# Antibody variants against a mannose-6-phosphate isomerase domain protein

The target is the mannose-6-phosphate isomerase type II C-terminal domain-containing protein from Chloroflexota.

Target sequence (residues named without a prefix): MAKKPESTTEIKFESATKKKRVERPWGSYEVLTSGPGFQTKRLTVKAEKRLSLQWHRHRDETWVVARGTAQVTVDEDQHTLGRGQAMHVPRNVHHRIENISSVEPLEIIEVQTGDYLGEDDIVRVEDDFGRADSE

Starting Fv (heavy chain H: and light chain L:, each numbered sequentially): VH: EVQLVESGGGLVQPGGSLRLSCAASGFTFSKSPMNWVRQAPGKGLEWVGQIRTESAGYTTHYAESVKGRFTISRDDSKNSLYLQMNSLKTEDTAVYYCAREGPNPEDSGYWGQGTTVTVSS VL: DIVMTQTPLSLSVTPGQPASISCKSSQSRKYKYSVDLLNWVLQKPGQSPQRLIYEASKRASGVPDRFSGSGSGTDFTLKISRVEAEDVGVYYCMQENDDYTFGQGTKLEIK

Predicted starting complex, target first:
């Protein structure tokens, strides 16, 4: 079965994705995509570091471990998550992500869904880095 | 100073329509989900509905008693919240308040002065 | 759906005496929150509502320390240590863990 050769039109695919990595004392994050009512991030957590114990008023979070091993706190319970495992965190619930490895970075894909997704929607309850609101 | 000023209330016949406005100042309106709350004469407070922010796609949610008849909208460039009320019933007679819901619980809890809607034949 | 039940629905208090108002939520244990977004709101005669307490126990700015909130989960209490004439009005509990739900209100009067 012989087909006429296709016209060689060079199709240029352009991706205008501009990603900004935001540094934090525990590591960094990068916003991957956003849309109405959702946002995704890649979190990179340095060896032996953890995020603050925190909660959000307006958003839920779903975490998927992409690299490494996380010890996570949701309310009063702790879980160990390996690559490919996930955890859902409702709004108004205390939570924390910790990298318990002494050598390997932790990478998590986080999906945020909610009523307001701004970075100022955070209440830190405990923080290794002195950022808990004490005003 | 946070200020919320409702307007547009009045007398309307059953089956009619009315549009309320709420002018906001003293805070970043675009970061605040906004609520409508009403109070019938001699009765308690009743939540009417909410509109979310741009990051949430301006989605809305309503109490069952008004669903399908009321529509909440906002214009962030004018710091304004709106309530379009259609197919009004005598049970919709109330003082209507707009209420700020800030990014954090501490930023919530601000109410306007209210505007009165009377649905009567 | 969440139902907020206040008791009592009416109080008559001698100035200088304490007052206490209970608020109970019908919320299921399967939806337990780490943080109770429970508010106490006062509506004085002829005025719009004003918030007294948020997060069950935190006083809003400018609220006198004679007002205190306590409780967690499904049972919450507002206390006024010494009632003053300016405290007259209707007190509502209101939850905002979900869409707002108000209690029926408690009318406080001076005897």
């Amino acid at each position: 079965m012989a087909k006429k050769p296709e016209s060689t039109t060079e199709i240029k695919f352009e991706s205008a994705t501009k990603k900004k990595r935001v540094e934090r004392p525990w590591g960094s994050y990068e916003v991957l995509t956003s849309g109405p009512g959702f946002q995704t991030k890649r979190l990179t957590v340095k060896a032996e570091k953890r995020l603050s114990l925190q909660w959000h008023r307006h958003r839920d979070e779903t975490w998927v471990v992409a690299r490494g091993t996380a010890q996570v706190t949701v309310d009063e319970d702790q879980h160990t998550l390996g690559r490919g495992q996930a955890m859902h965190v409702p709004r108004n619930v205390h939570h924390r992500i910790e990298n318990i490895s002494s050598v390997e970075p932790l990478e998590i894909i986080e999906v945020q869904t909610g009523d307001y997704l701004g970075e100022d929607d955070i209440v830190r309850v405990e923080d290794d880095f002195g950022r808990a609101d004490s005003e | 100073e946070v200020q919320l000023v409702e307007s547009g209330g009045g007398l309307v016949q059953p089956g009619g329509s009315l549009r309320l406005s709420c002018a906001a100042s003293g805070f970043t309106f675009s970061k605040s989900p906004m609520n409508w709350v009403r109070q019938a004469p001699g009765k308690g407070l009743e939540w009417v509905g909410q509109i979310r922010t741009e990051s949430a796609g301006y989605t809305t949610h309503y109490a069952e008693s008004v669903k399908g008849r009321f529509t909440i909208s906002r214009d962030d460039s004018k710091n304004s919240l709106y309530l379009q009320m259609n197919s009004l019933k005598t049970e919709d007679t109330a003082v209507y308040y707009c209420a700020r819901e800030g990014p954090n619980p501490e930023d919530s809890g601000y109410w306007g002065q209210g505007t009165t809607v009377t649905v009567s034949s | 759906d969440i139902v907020m039940t206040q008791t009592p629905l009416s109080l008559s208090v001698t100035p200088g005496q304490p007052a206490s108002i209970s608020c109970k939520s019908s919320q299921s244990r399967k939806y337990k929150y780490s943080v109770d977004l429970l508010n106490w709101v006062l509506q004085k005669p002829g005025q719009s509502p004003q918030r007294l307490i948020y997060e069950a126990s935190k006083r809003a700015s400018g609220v006198p320390d004679r007002f205190s909130g306590s409780g967690s989960g499904t049972d919450f209490t507002l206390k006024i240590s010494r009632v003053e004439a300016e405290d007259v009005g209707v007190y509502y509990c209101m939850q905002e863990n979900d869409d707002y739900t108000f209690g029926q209100g408690t009318k406080l009067e001076i005897k």

All structures and outcomes here come from computation, not from experiment.

## H:A56V + H:G57Y

On a quick computational pass, H:A56V + H:G57Y seems to hurt binding. In the starting CDR-H2, H:Ala56 rests against Asp115 and H:Gly57 grazes Pro36 and Gly37. The variant has no reliable pose, so crowding by the larger side chains is only a guess. The starting design remains the incumbent.

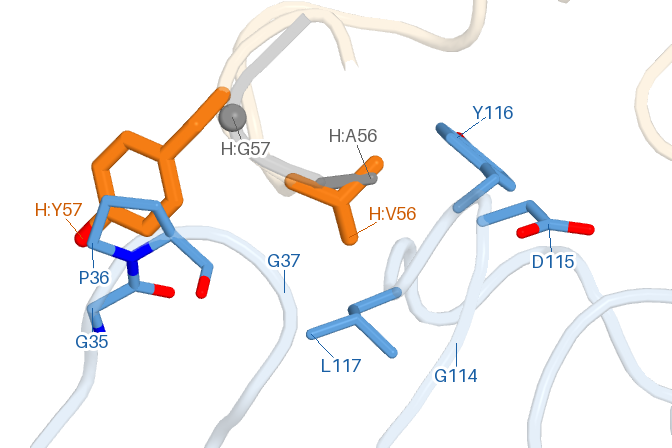
H:A56V + H:G57Y overlaid on the earlier pose near Pro36, Gly37 and Asp115, with old side chains gray, new ones orange and target residues blue. Dashes in these pictures mark polar contacts in a single prediction; the text counts only contacts that most of the models share.

## H:R52M + L:S34G

Computationally, the binder carrying H:R52M + L:S34G binds less well than the incumbent. H:Arg52 forms a salt bridge with Asp115, while L:Ser34 contacts Asn92, Val93 and His94. The variant cannot be placed confidently, but neutral methionine cannot supply that bridge.

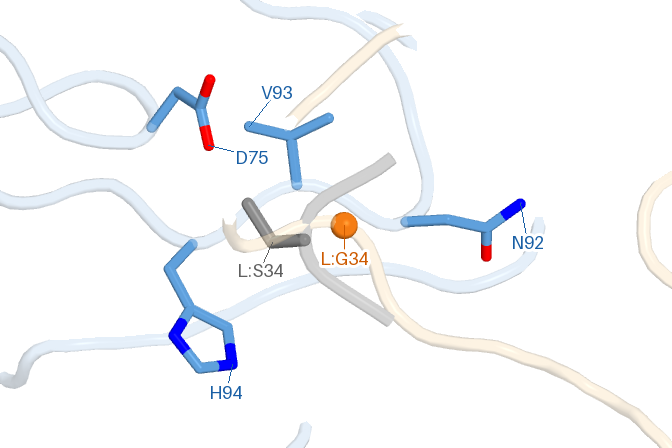
L:S34G beside Asn92, Val93 and His94.

## H:P105S + L:Y33N + L:S34M

H:P105S + L:Y33N + L:S34M probably improves binding, according to the prediction, and becomes the incumbent. H:Ser105 trades proline's packing against Trp55 and Arg57 for a hydrogen bond to Arg57. Where L:Tyr33 leaned on Asn92, asparagine hydrogen-bonds with Asp75 and His94. L:Met34 gives up serine's hydrogen bonds and lies against Asn92 and Val93. The new polar contacts may outweigh those lost, though no single replacement can be credited.

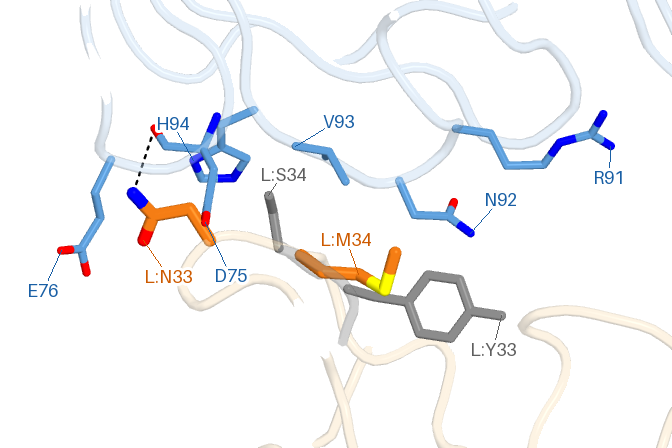
L:Y33N + L:S34M near Asp75, Asn92 and His94, with the old binder overlaid on the new pose.

## H:P33H + H:S108Q

The predicted effect of H:P33H + H:S108Q on binding is strongly detrimental. H:His33 exchanges proline's His58 contact for Asp115 and Tyr116, and H:Gln108 presses against Arg57, which serine only brushed. Meanwhile, H:Lys31 and H:Thr53 both lose Tyr116, and H:Thr53 loses its hydrogen bond to Asp115. Histidine may be displacing its neighbors.

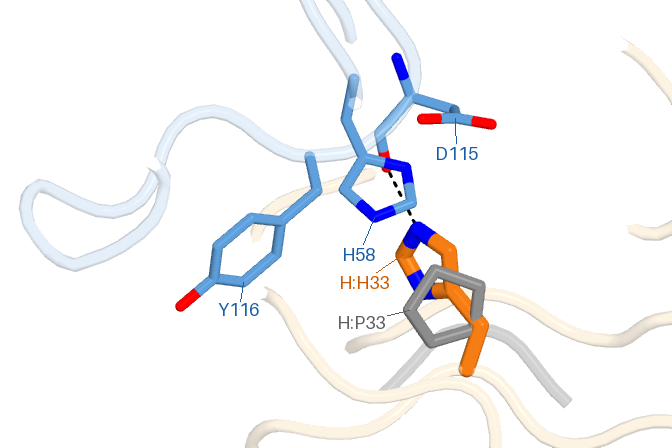
H:P33H among His58, Asp115 and Tyr116.

## H:P33L + L:M34S

At first look, H:P33L + L:M34S seems to help predicted binding greatly, and both replacements are kept. H:Leu33 retains the His58 contact and also reaches Asp115, suggesting that leucine fits between two target loops. The restored L:Ser34 touches Val93 but not Asn92. Next door, L:Asn33 gains Glu76 and trades one hydrogen bond to Asp75 for one to His94. Either site could drive the gain.

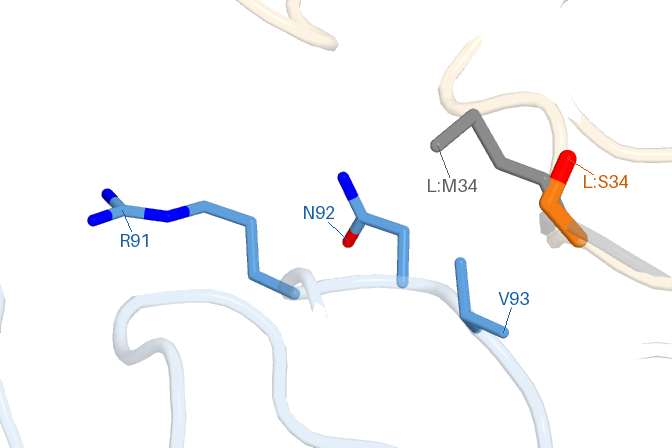
L:M34S beside Asn92 and Val93.

## H:N104D + H:S105K + L:L37I

In the model, the binder carrying H:N104D + H:S105K + L:L37I binds far less well than the incumbent. H:Asp104 loses asparagine's hydrogen bond to the Asp120 backbone, and H:Lys105 meets Trp55 instead of bonding to Arg57. L:Ile37 keeps Asn92 but loses Trp55 and Arg57. Charge may also matter, since an acid is introduced near Asp120 and a base near Arg57.

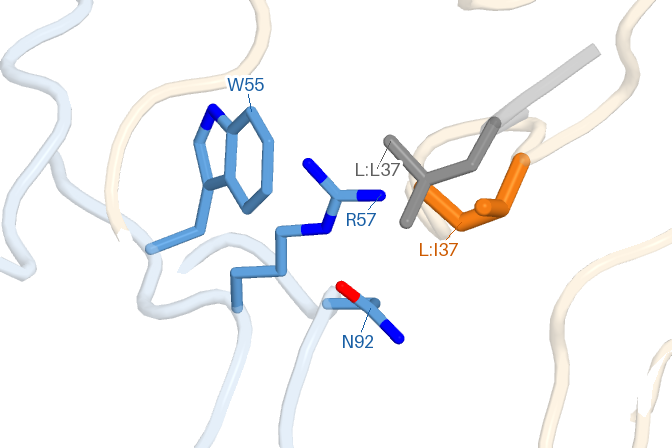
L:L37I with Trp55, Arg57 and Asn92.

## H:L33I + L:S34D

H:L33I + L:S34D probably impairs binding severely, the calculation suggests. The incumbent sets H:Leu33 against His58 and Asp115, and L:Ser34 against Val93. No dependable pose emerges for the variant, so contacts cannot show whether isoleucine's branching or aspartate's charge is responsible.

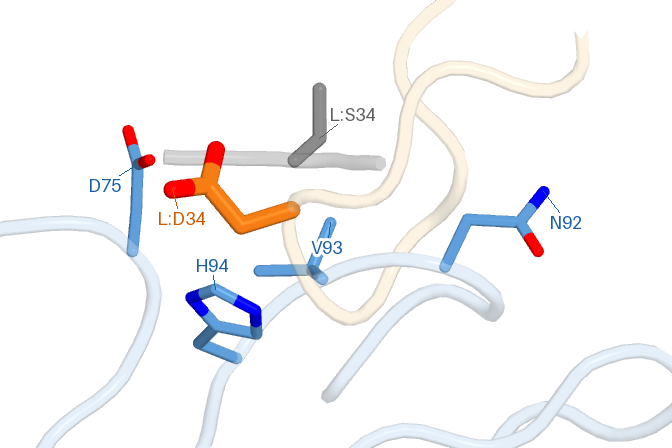
L:S34D overlaid on the earlier pose near Asp75, Val93 and His94.

## H:R52Y + H:G102F

The computed effect of H:R52Y + H:G102F on binding is very unfavorable. Tyrosine removes the charge that pairs with Asp115, and phenylalanine adds bulk where the H:Gly102 backbone bonds to His58. Both are plausible costs, but the variant's structure is too uncertain to confirm either.

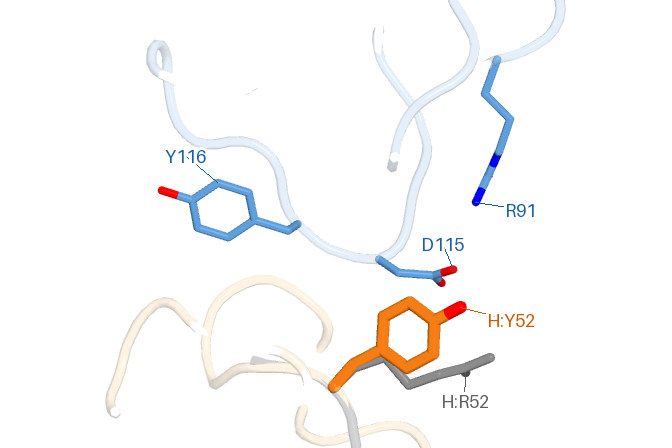
H:R52Y overlaid on the earlier pose near Asp115 and Tyr116.

## H:L33N + H:S55Y

On a quick pass, H:L33N + H:S55Y seems to hurt modelled binding badly. H:Asn33 only skims His58 and Asp115, where leucine was seated. H:Tyr55 keeps the backbone bond with Gly37 and spreads over Tyr116, Leu117 and Gly118, but loses serine's hydrogen bond to Leu117. The H:Arg52 salt bridge also disappears. The added aromatic packing apparently cannot repay these losses.

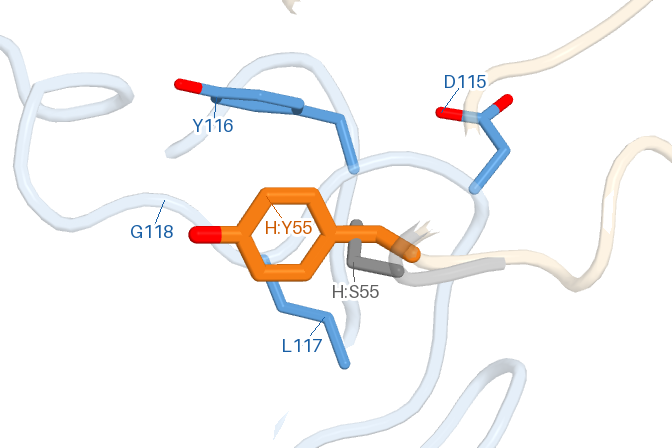
H:S55Y beside Tyr116, Leu117 and Gly118.

## H:R52H + L:V35S

Computationally, the binder carrying H:R52H + L:V35S binds less favorably than the incumbent. H:His52 still touches Asp115 but forms no salt bridge. L:Ser35 keeps valine's contacts and adds a hydrogen bond to Trp55, while H:Ser55 and L:Asn33 each lose a hydrogen bond. The result is consistent with Asp115 favoring a charged partner.

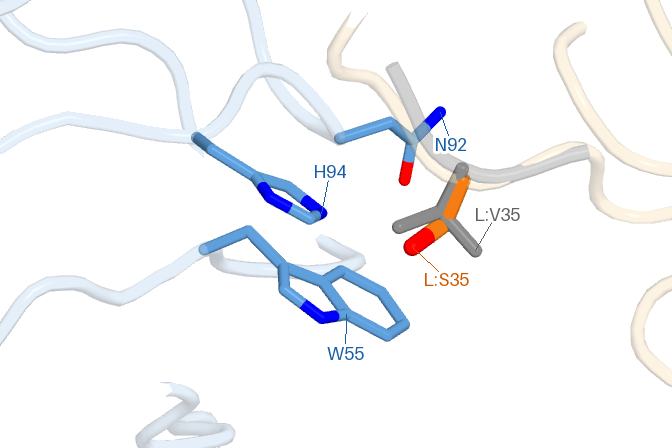
L:V35S with Trp55, Asn92 and His94.

## H:L33Y + H:G102S + L:K32G

H:L33Y + H:G102S + L:K32G is expected to impair binding sharply. The heavy-chain replacements enlarge two residues that contact His58, while L:Gly32 lacks the lysine side chain that lay along Glu76. Crowding at His58 is possible, but there is no trustworthy pose to check.

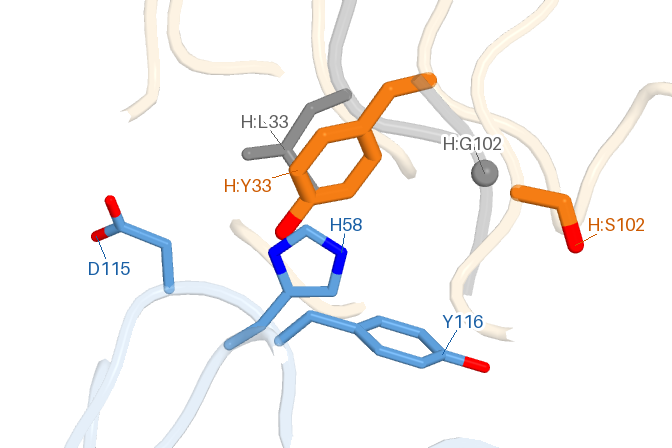
H:L33Y + H:G102S near His58, Asp115 and Tyr116.

## H:T53S + H:N104L

The predicted effect of H:T53S + H:N104L on binding is favorable, making this variant the incumbent. H:Ser53 keeps threonine's contacts with Asp115 and Tyr116 and adds a backbone-to-backbone hydrogen bond with Asp115. Dropping a methyl group may let the loop settle closer. H:Leu104 exchanges the hydrogen bond to Asp120 for packing against Asp121, so that bond appears dispensable here.

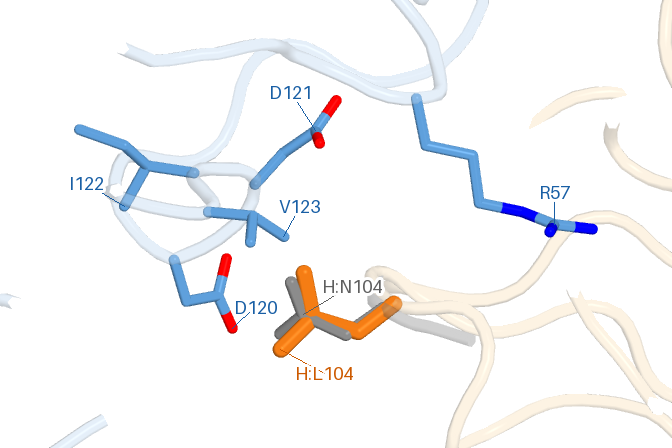
H:N104L near Asp120, Asp121 and Ile122.

## H:S53I + H:L104N

At a glance, H:S53I + H:L104N seems to hurt predicted binding. H:Ile53 keeps Tyr116 but loses both hydrogen bonds to Asp115, and H:Asn104 returns from Asp121 to Asp120. H:Leu33 also loses Asp115, and H:Ser55 its bond to Leu117. The missing hydroxyl may matter, although its effect cannot be separated from the reversion.

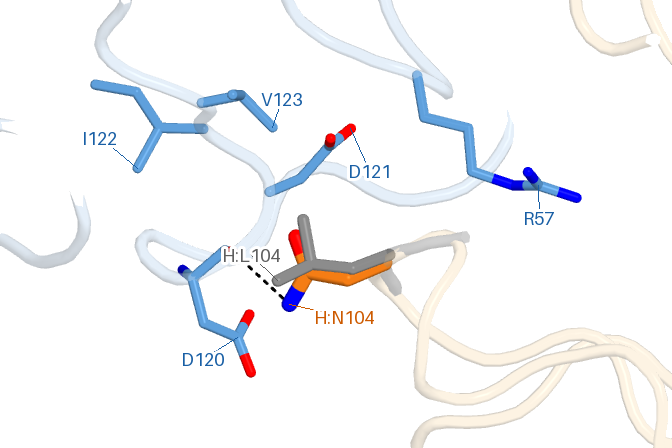
H:L104N near Asp120, Asp121 and Ile122.

## H:A56H + L:E96D

As modelled, the binder carrying H:A56H + L:E96D binds more weakly than the incumbent. H:His56 keeps Asp115 and adds Gly37, and L:Asp96 preserves the salt bridge to Arg57. The cost may be indirect: H:Ser53 loses its backbone-to-backbone bond and its Tyr116 contact, and L:Asp98 comes close to the like-charged Asp115.

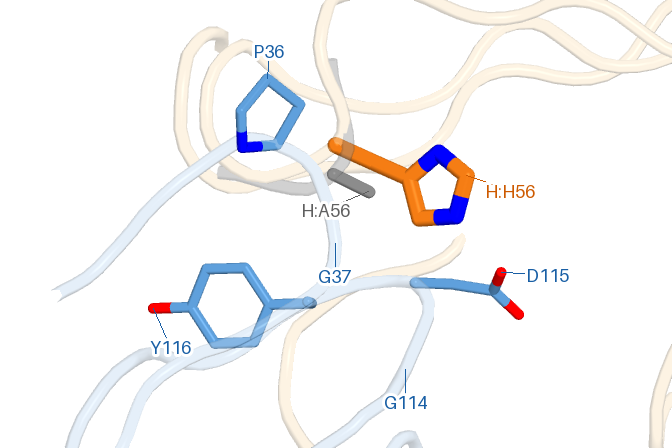
H:A56H beside Gly37 and Asp115.

## H:P103H + L:N33R

H:P103H + L:N33R probably impairs binding greatly, by the prediction. L:Arg33 retains asparagine's contacts and adds a hydrogen bond to His94. H:His103, however, abandons Tyr116 and Asp120 for Trp55 and Arg57. H:Gly102 loses its bond to His58 as H:Glu101 gains one, and H:Ser53 loses contacts too. Proline may be needed to hold CDR-H3 in shape.

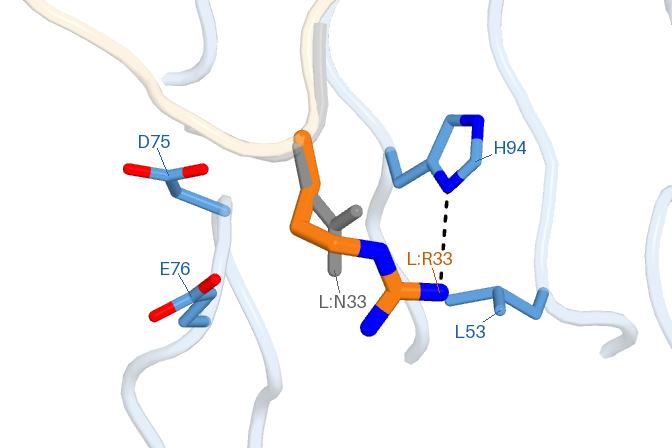
L:N33R with Asp75, Glu76 and His94.

## H:R52L + H:S53T + L:N33Y

The computed effect of H:R52L + H:S53T + L:N33Y on binding is detrimental. H:Leu52 touches Asp115 without a salt bridge, and H:Thr53 keeps only Tyr116. L:Tyr33 leaves Asp75, Glu76 and His94 for Asn92. New polar contacts from L:Lys32 and L:Ser34 apparently do not compensate.

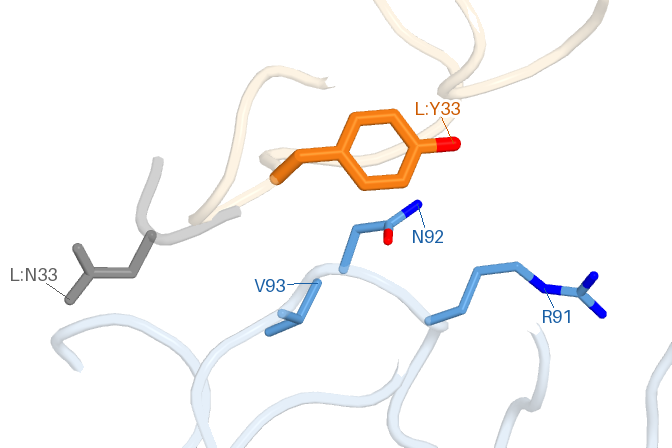
L:N33Y near Arg91, Asn92 and Val93, with the old binder overlaid on the new pose.

## The overall best design

The last incumbent carries H:P33L + H:T53S + H:N104L + H:P105S + L:Y33N. Its interface is modelled with confidence, and it is predicted to bind far better than the start.

Final sequence: VH: EVQLVESGGGLVQPGGSLRLSCAASGFTFSKSLMNWVRQAPGKGLEWVGQIRSESAGYTTHYAESVKGRFTISRDDSKNSLYLQMNSLKTEDTAVYYCAREGPLSEDSGYWGQGTTVTVSS VL: DIVMTQTPLSLSVTPGQPASISCKSSQSRKYKNSVDLLNWVLQKPGQSPQRLIYEASKRASGVPDRFSGSGSGTDFTLKISRVEAEDVGVYYCMQENDDYTFGQGTKLEIK

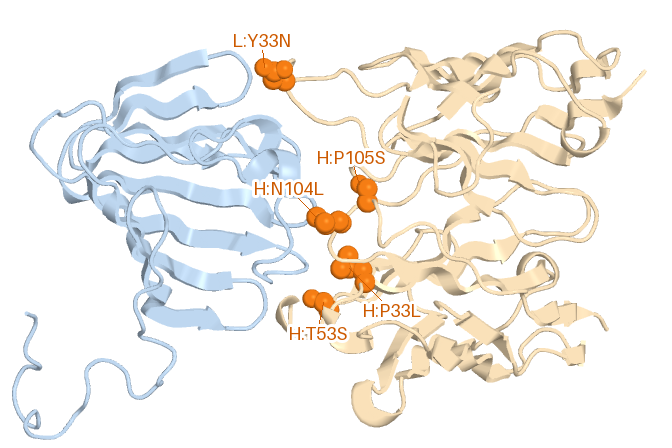
The final complex, with the target pale blue, the binder pale orange and side chains that differ from the start as orange spheres.

## What this target wants

The predictions favor a close fit around the target's Asp115 loop. That means leucine at H:33 spanning His58 and Asp115, arginine at H:52 for the salt bridge, and small hydroxyl side chains at H:53 and H:55 to bond with the target backbone. H:Lys31 pairs with Asp120, while H:Pro103 and H:Leu104 pack along the same loop.

Around Arg57, they favor the acids H:Glu101 and L:Glu96, with a small, neutral hydrogen-bonding partner at H:105. Nonpolar L:Val35 and L:Leu37 cover Trp55, and polar L:Asn33 links Asp75 and His94.

They disfavor removing the charge at H:52, adding bulk at H:55 through H:57 or at H:102, replacing H:Pro103, and bringing like charges together. Even isoleucine appears a risky substitute for H:Leu33. Because every variant combines replacements, these preferences for individual positions remain inferences.